User: A lone tryptophan sits on a strand at the binding site of this bacterial DUF5678 domain-containing protein. How do changes to a nanobody affect its fit there?

Target: MKSVRMAKDPNHACFTKHLQKLVKTHGGKWVVIAGGSLIGVASEGELKKLTALARKRHPKDIPLIAPIPRKEDVECIL

Starting nanobody: QVQLVESGGGLVQAEGSLRLSCLVSGDLFYNAYLGWYRQAPGKQREFVARIFSEDYIRYADSVRGRFTISKDNSKKTLYLQMGSLQPEDTAVYYCRLDHLDTYWGQGTQVTVSS

Here is the predicted structure of the unmutated complex.
């Protein structure tokens, strides 16, 4: 893939930019991003509330909803 | 709806190599854990490898160093490159996607002969 569309999607760009920090501080939780901005981080049980907030703030956008990897999910070689 | 279709299985001699593919329909491909599981006859399905991104990969101890998981975002395809295959690697291999729900493929048979 040329990957231009994925790189230019504001929500995906926001996720990529923040991923390392999110893993460090919020591993195992979920992130919701809309309008190119981080709306919040939540446990799975609170995710519906956070998604509703994202849709209210950015009603014409489809929020990005993604799990945040844990540090333990990284293959540590050195 | 998400569908996963595995391919690339077959019969291979010990010490041989095989590459499995899993074509994923849908945009959850980009925001989910993707992985491979396997089930040998008479055994429970077991974890093989999992990827979120190239920086977030995990392998079962039994395949570490021999198998490589990867994905191609442009093709929405998950791969498993299997090397140094042994008869104990014989199993049906399943593709799995983990988001809020879990999705499974139908599996592809890998048979390693001595």
């Amino acid at each position: 893939m040329k990957s231009v569309r994925m790189a230019k999607d504001p929500n995906h760009a926001c996720f990529t930019k923040h991923l390392q920090k999110l893993v460090k501080t919020h591993g195992g939780k979920w992130v919701v991003i809309a309008g190119g901005s981080l709306i919040g981080v939540a446990s799975e049980g609170e995710l519906k509330k956070l998604t509703a907030l994202a849709r209210k703030r950015h009603p014409k956008d489809i929020p990005l909803i993604a799990p945040i990897p844990r540090k333990e999910d990284v293959e540590c070689i050195l | 709806q998400v569908q996963l279709v595995e391919s690339g299985g077959g019969l291979v001699q010990a010490e041989g190599s095989l590459r499995l593919s899993c074509l994923v329909s849908g945009d959850l491909f980009y925001n989910a854990y993707l992985g491979w599981y396997r089930q040998a006859p008479g055994k429970q399905r077991e974890f093989v490898a999992r990827i979120f991104s190239e920086d977030y990969i995990r392998y079962a101890d039994s395949v570490r160093g021999r198998f490589t998981i990867s994905k191609d975002n442009s093709k929405k395809t998950l791969y498993l490159q299997m090397g140094s295959l042994q008869p104990e690697d014989t199993a049906v291999y399943y593709c799995r996607l983990d988001h809020l729900d879990t999705y499974w493929g139908q599996g592809t048979q890998v048979t390693v002969s001595s």

Model: All structures and binding effects here are computed, not measured. Numbering is sequential along each chain, not by an antibody scheme. Every change is to the nanobody, and each mutant is compared with the working design, the best so far.

User: What does Y30F/N31Y do in CDR1?

Model: Predicted binding is stronger, and both changes enter the working design. Position 30 rests against target M6 with either ring. N31 only grazed the target's L64–P67 strand, whereas Y31 packs against target M6, H12, F15 and L64 and hydrogen-bonds to H12. A large ring with a polar tip plausibly suits this mostly hydrophobic patch, though the changes are not separated.

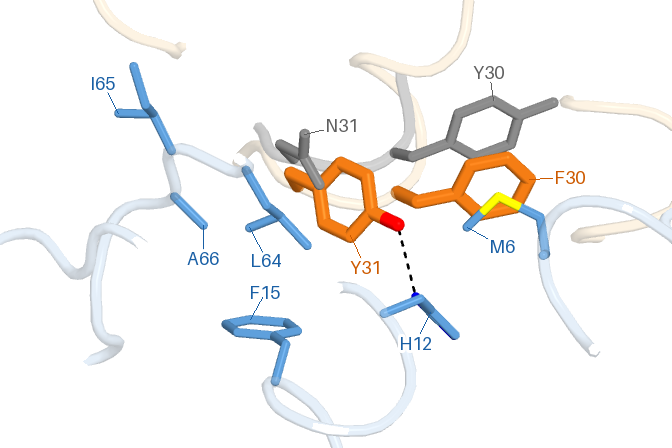
N31Y and Y30F near target M6, H12, F15 and L64, with old side chains gray, new ones orange and target residues blue. Dashes in these pictures mark polar contacts in a single prediction; only those that persist from model to model count as bonds in the text.

User: And Y31A with D98G in CDR3?

Model: Predicted affinity falls sharply, and no reliable pose emerges. Alanine lacks the ring and hydroxyl that engaged target F15 and H12. D98 had no stable contact, but glycine could loosen its loop.

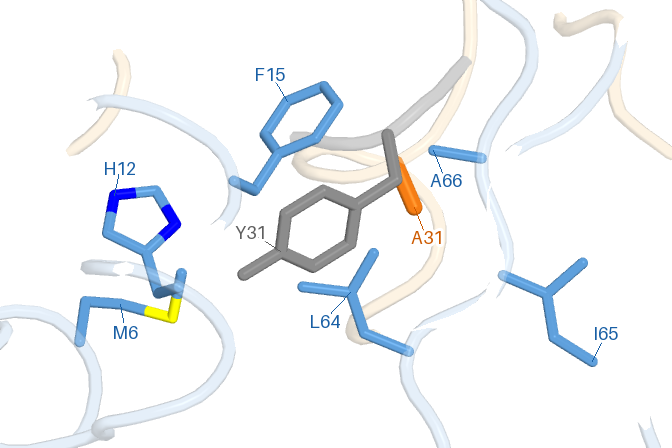
Y31A laid onto the earlier design's pose, near target H12, F15 and L64.

User: What about D55I/Y59N in CDR2?

Model: This mutant outperforms in silico and becomes the working design. D55 only brushed target D73 and V74, while I55 packs on target I77 and pairs with it backbone to backbone. N59 gives up a marginal touch on target E75. A strand-favoring hydrophobic residue may suit this tail better than a negative charge.

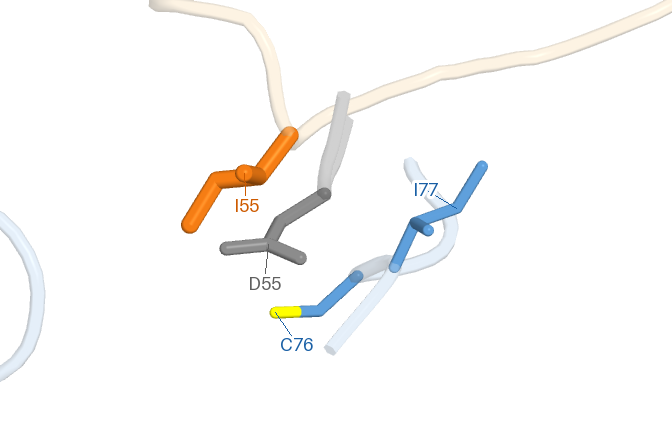
D55I beside target C76 and I77.

User: How does F30Y/Y33I fare in CDR1?

Model: It is a better predicted binder, so both changes carry forward. The restored Y30 still meets target M6. Y33 lay against target P67 and P69, while the smaller I33 touches only P67. In CDR2, R50, S53 and I55 gain packing on target V74, F15 and L19, respectively, so the nanobody may settle closer.

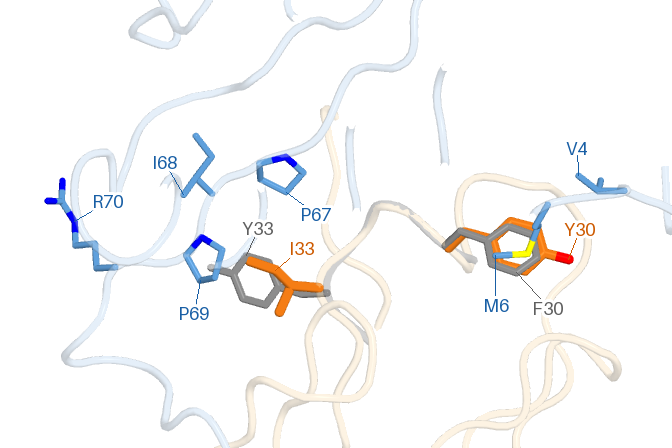
Y33I and F30Y near target M6, P67 and P69.

User: What happens with F52Y/I57V in CDR2?

Model: Predicted binding is much weaker, and the placement is uncertain. F52 sat among target F15, L19, P67 and P69, an oily setting where a hydroxyl may be costly. I57 paired with target E75's backbone and packed on I77, which a shorter valine might reach less well.

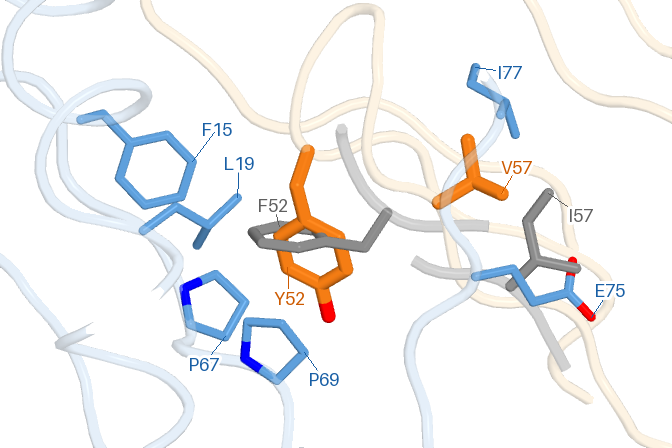
F52Y and I57V among target F15, L19, P67, P69, E75 and I77.

User: And R50P/Y56N, also in CDR2?

Model: The pair is predicted to weaken binding greatly, leaving no dependable model of the complex. Proline cannot supply R50's hydrogen bond to target D73's backbone and may distort the strand. Asparagine is too small to span target L19, Q20, V23, V74 and C76 as Y56 did.

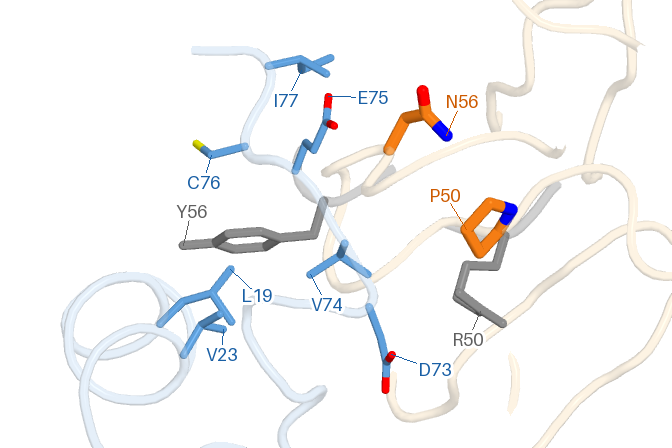
Y56N and R50P laid onto the earlier design's pose, near target L19, V23, D73 and V74.

User: What does I55L with H99Y in CDR3 do?

Model: It underperforms badly in silico and cannot be placed with confidence. I55 packed on target L19 and L78, and leucine branches differently. H99 lay against target W30, the tryptophan, and hydrogen-bonded to target I65's backbone, an arrangement the longer tyrosine may not reproduce.

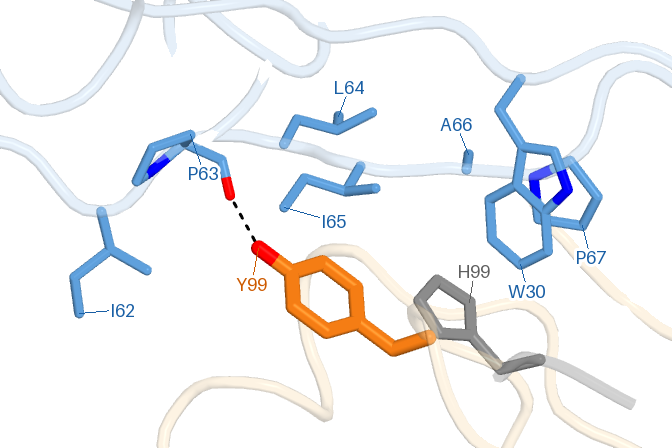
H99Y near target W30, I65 and P67.

User: How about Y31S/F52H?

Model: Predicted affinity drops steeply, with no trustworthy pose. Y31 and F52 both packed on target F15. Smaller, more polar replacements probably leave that hydrophobic surface poorly covered.

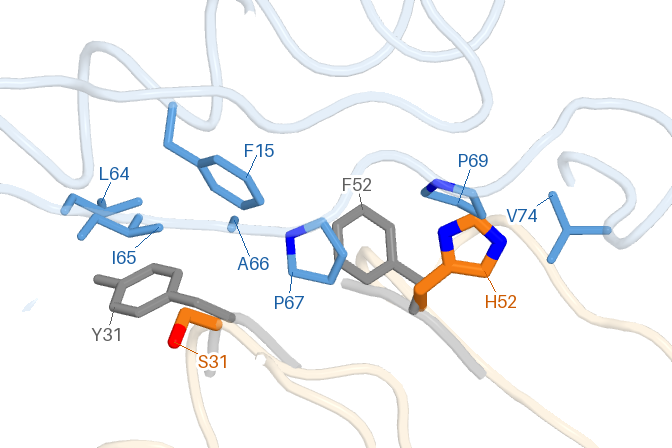
Y31S and F52H laid onto the earlier design's pose, near target F15, L64, P67 and P69.

User: And I55L/R58I in CDR2?

Model: This is a far poorer predicted binder, and its position is unresolved. R58 hydrogen-bonded to target E72's backbone and lay against D73. Isoleucine brings neither a side-chain donor nor a positive charge to that acidic stretch, though I55L may also contribute.

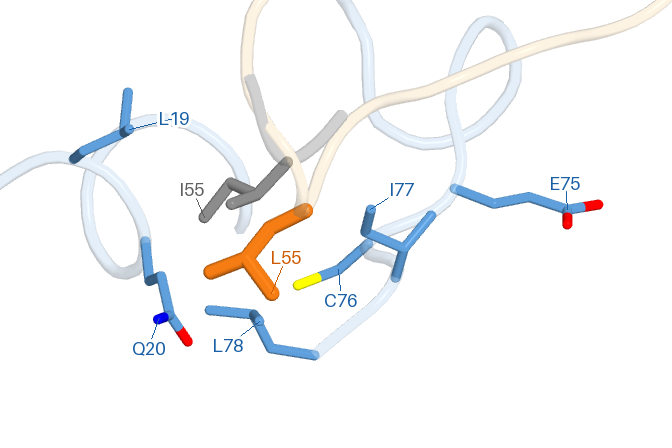
I55L laid onto the earlier design's pose, near target L19, I77 and L78.

User: What about I55L/Y56R?

Model: Predicted binding is far weaker. L55 only skims target C76 and I77, losing the backbone pairing and the packing on L19 and L78. R56 keeps target V74 and C76 but releases L19, Q20 and V23. The loop seems to lose its hold on the target's helix.

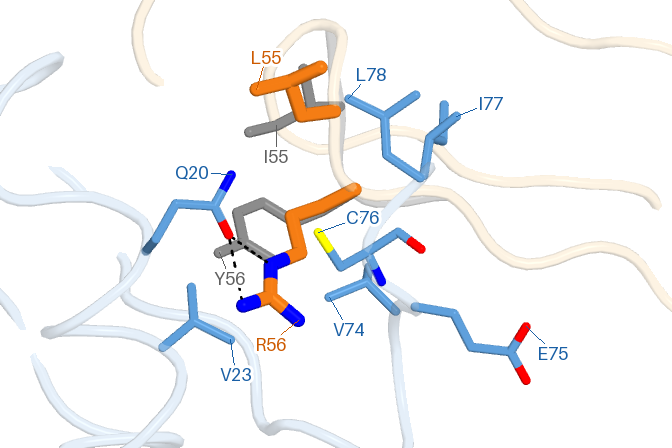
Y56R and I55L near target Q20, V23, V74, C76 and I77.

User: What does L28S do in CDR1?

Model: Predicted affinity rises, and S28 joins the working design. Neither side chain makes a lasting target contact. Elsewhere, Y31 gains target A66 and I33 gains target P69. H99 trades packing on target W30 for a hydrogen bond to it through backbone, and L100 leaves that tryptophan. The effect looks indirect, perhaps through loop shape.

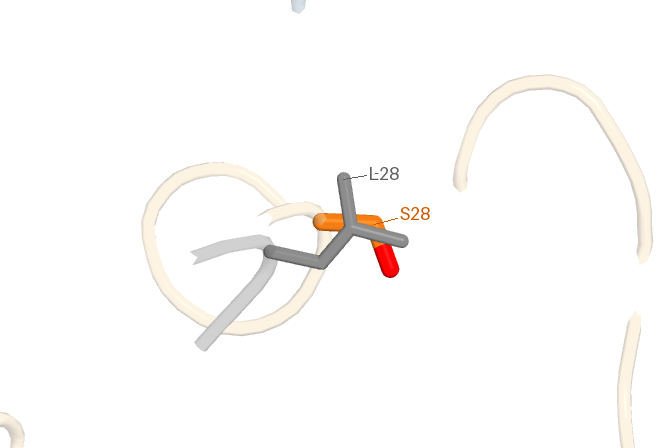
L28S, with no target residue close enough to be drawn.

User: And Y31S/I55R?

Model: The mutant underperforms by a wide margin in silico. S31 hydrogen-bonds to target I65's backbone but loses M6, H12 and F15, although Y30 picks up the latter two. R55 keeps the backbone pairing with target I77 but loses L19 and L78. Hydrogen bonds apparently do not make up for the lost packing.

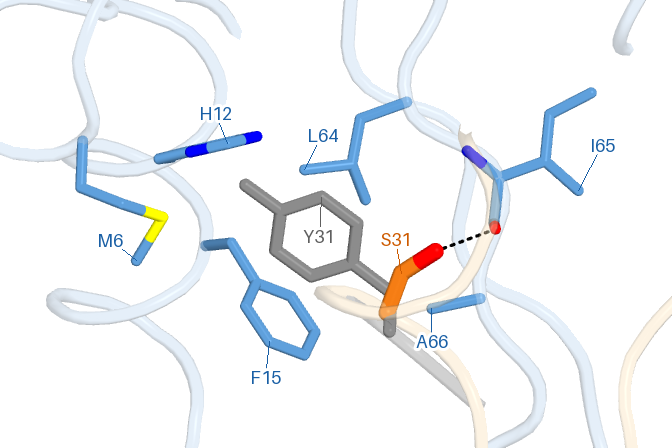
Y31S near target M6, H12, F15 and I65.

User: How does S53D/Y56H fare in CDR2?

Model: It is predicted to weaken binding severely, and no convincing pose results. S53 sat against target F15 and L19, where aspartate would put a charge beside hydrophobic groups. Histidine also offers less surface than Y56 for bridging the target's helix and tail.

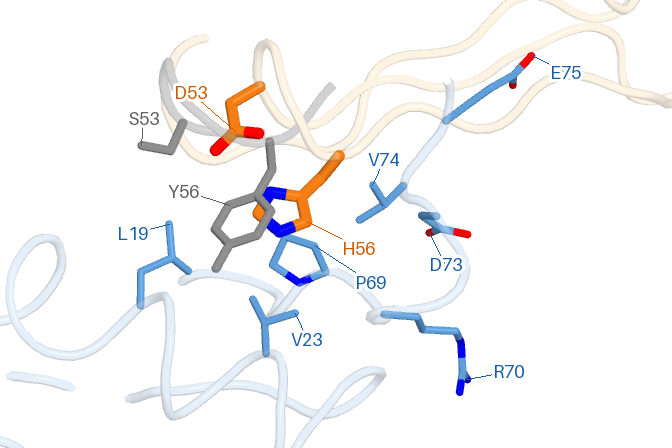
Y56H and S53D near target L19, V23, D73 and V74.

User: What about Y31A alone?

Model: Predicted affinity falls a long way. A31 still touches target L64 and A66 but loses M6, F15 and the hydrogen bond to H12. Y30 gains target H12 and L64 without rescuing it. This single change shows that the predictions depend heavily on Y31.

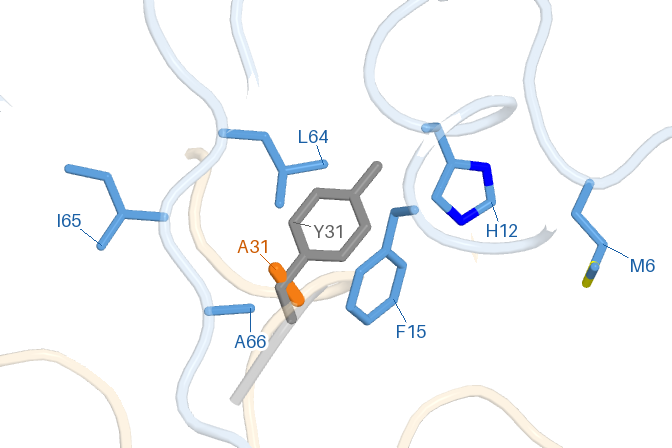
Y31A near target M6, H12, F15 and L64.

User: And A32K in CDR1 with R50N?

Model: The result is a much poorer predicted binder. Position 32 has no consistent target contact either way. N50 keeps the hydrogen bond to target D73's backbone but loses V74, and R58 loses its bond to target E72. Framework R64 gains a salt bridge with target E75, to no avail. Arginine's length and charge may matter, or lysine may disturb CDR1.

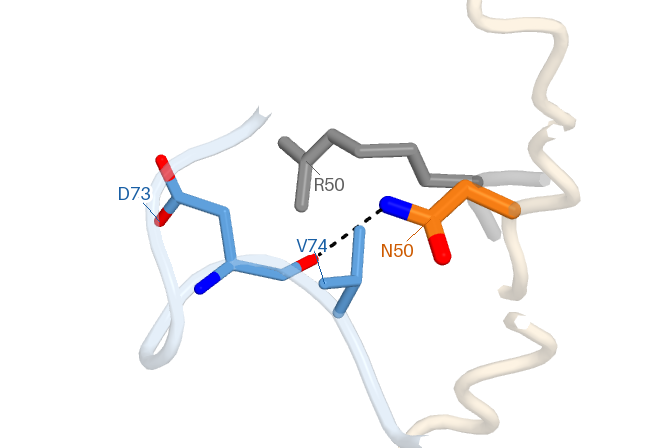
R50N beside target D73 and V74.

User: What does R50G/D98Y do?

Model: Predicted binding is considerably weaker. G50 lets go of target D73 and V74, and I55 loses target L19 and its pairing with I77. D98 only brushed target P67, whereas Y98 packs on target W30, joined by H99 and L100. Covering the tryptophan seems not to offset a loosened CDR2.

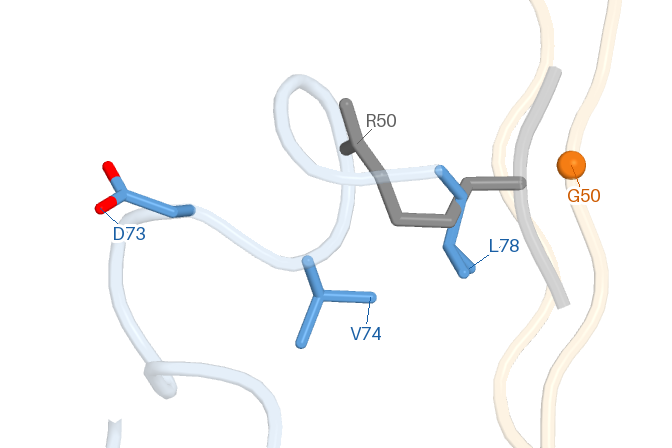
R50G near target D73, V74 and L78.

User: How about Y31D/F52Y?

Model: It underperforms heavily in silico. D31 loses target M6 and H12 and sets a charge against F15 and L64. Y52 keeps F52's partners, adds target V23 and hydrogen-bonds to target P67's backbone. The hydroxyl can therefore find a partner, and losing Y31 may be enough to explain the drop.

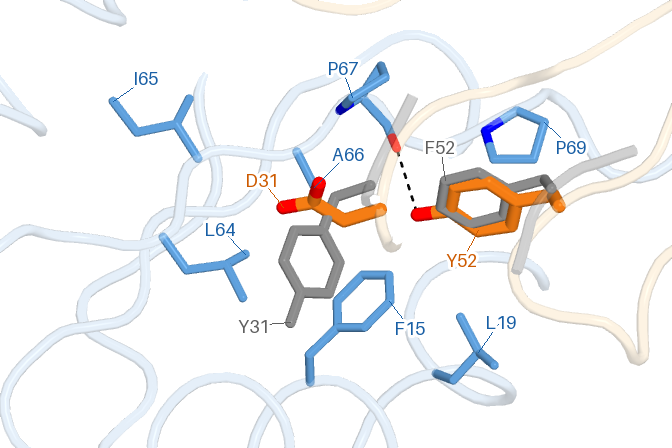
F52Y and Y31D near target F15, L19, L64 and P67.

User: And I55V/Y56H?

Model: Predicted affinity falls markedly. V55 keeps target L78 and the pairing with I77 but no longer reaches L19. H56 retains most of Y56's partners, losing target Q20 and E75. Both side chains are smaller and may fit less snugly, though these modest losses do not fully explain so large a fall.

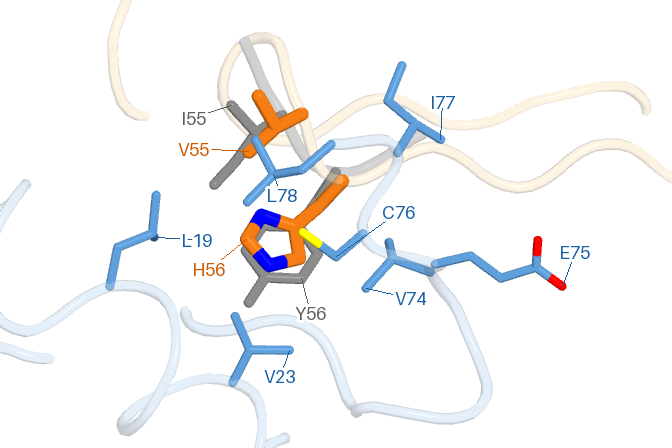
Y56H and I55V near target L19, V23, E75 and L78.

User: Which design is best overall?

Model: The working design with L28S/N31Y/Y33I/D55I/Y59N is a far better predicted binder than the start, and its modelled interface is confident.

Its sequence: QVQLVESGGGLVQAEGSLRLSCLVSGDSFYYAILGWYRQAPGKQREFVARIFSEIYIRNADSVRGRFTISKDNSKKTLYLQMGSLQPEDTAVYYCRLDHLDTYWGQGTQVTVSS

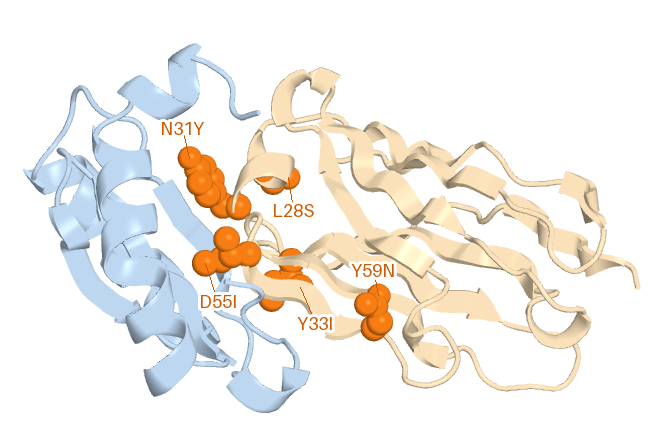
The whole final complex, with the target pale blue, the binder pale orange and side chains that differ from the start as orange spheres.

User: What does this target want from a binder?

Model: The predictions favor hydrophobic coverage around target F15 and L19, together with backbone pairing along the target's tail. The clearest need is a large ring at binder position 31, where tyrosine packs on target M6, F15 and L64 and hydrogen-bonds to H12.

In CDR2, they favor aromatic F52 and Y56 and a small, uncharged S53 against the target's helices, with I55 and I57 pairing with target I77 and E75. Long, positive R50 and R58 suit the target's acidic E72–E75 stretch. These preferences come from paired changes and are less certain. Binder I33 covers target P67 and P69, H99 meets target W30 and I65, and serine is preferred to leucine at binder position 28, just off the interface.

The predictions argue against small or charged residues at binder position 31, shrinking or charging Y56, and removing either arginine. Even leucine or valine in place of I55 appears only in much poorer predicted binders, and extra packing on the tryptophan is no guarantee of stronger predicted binding.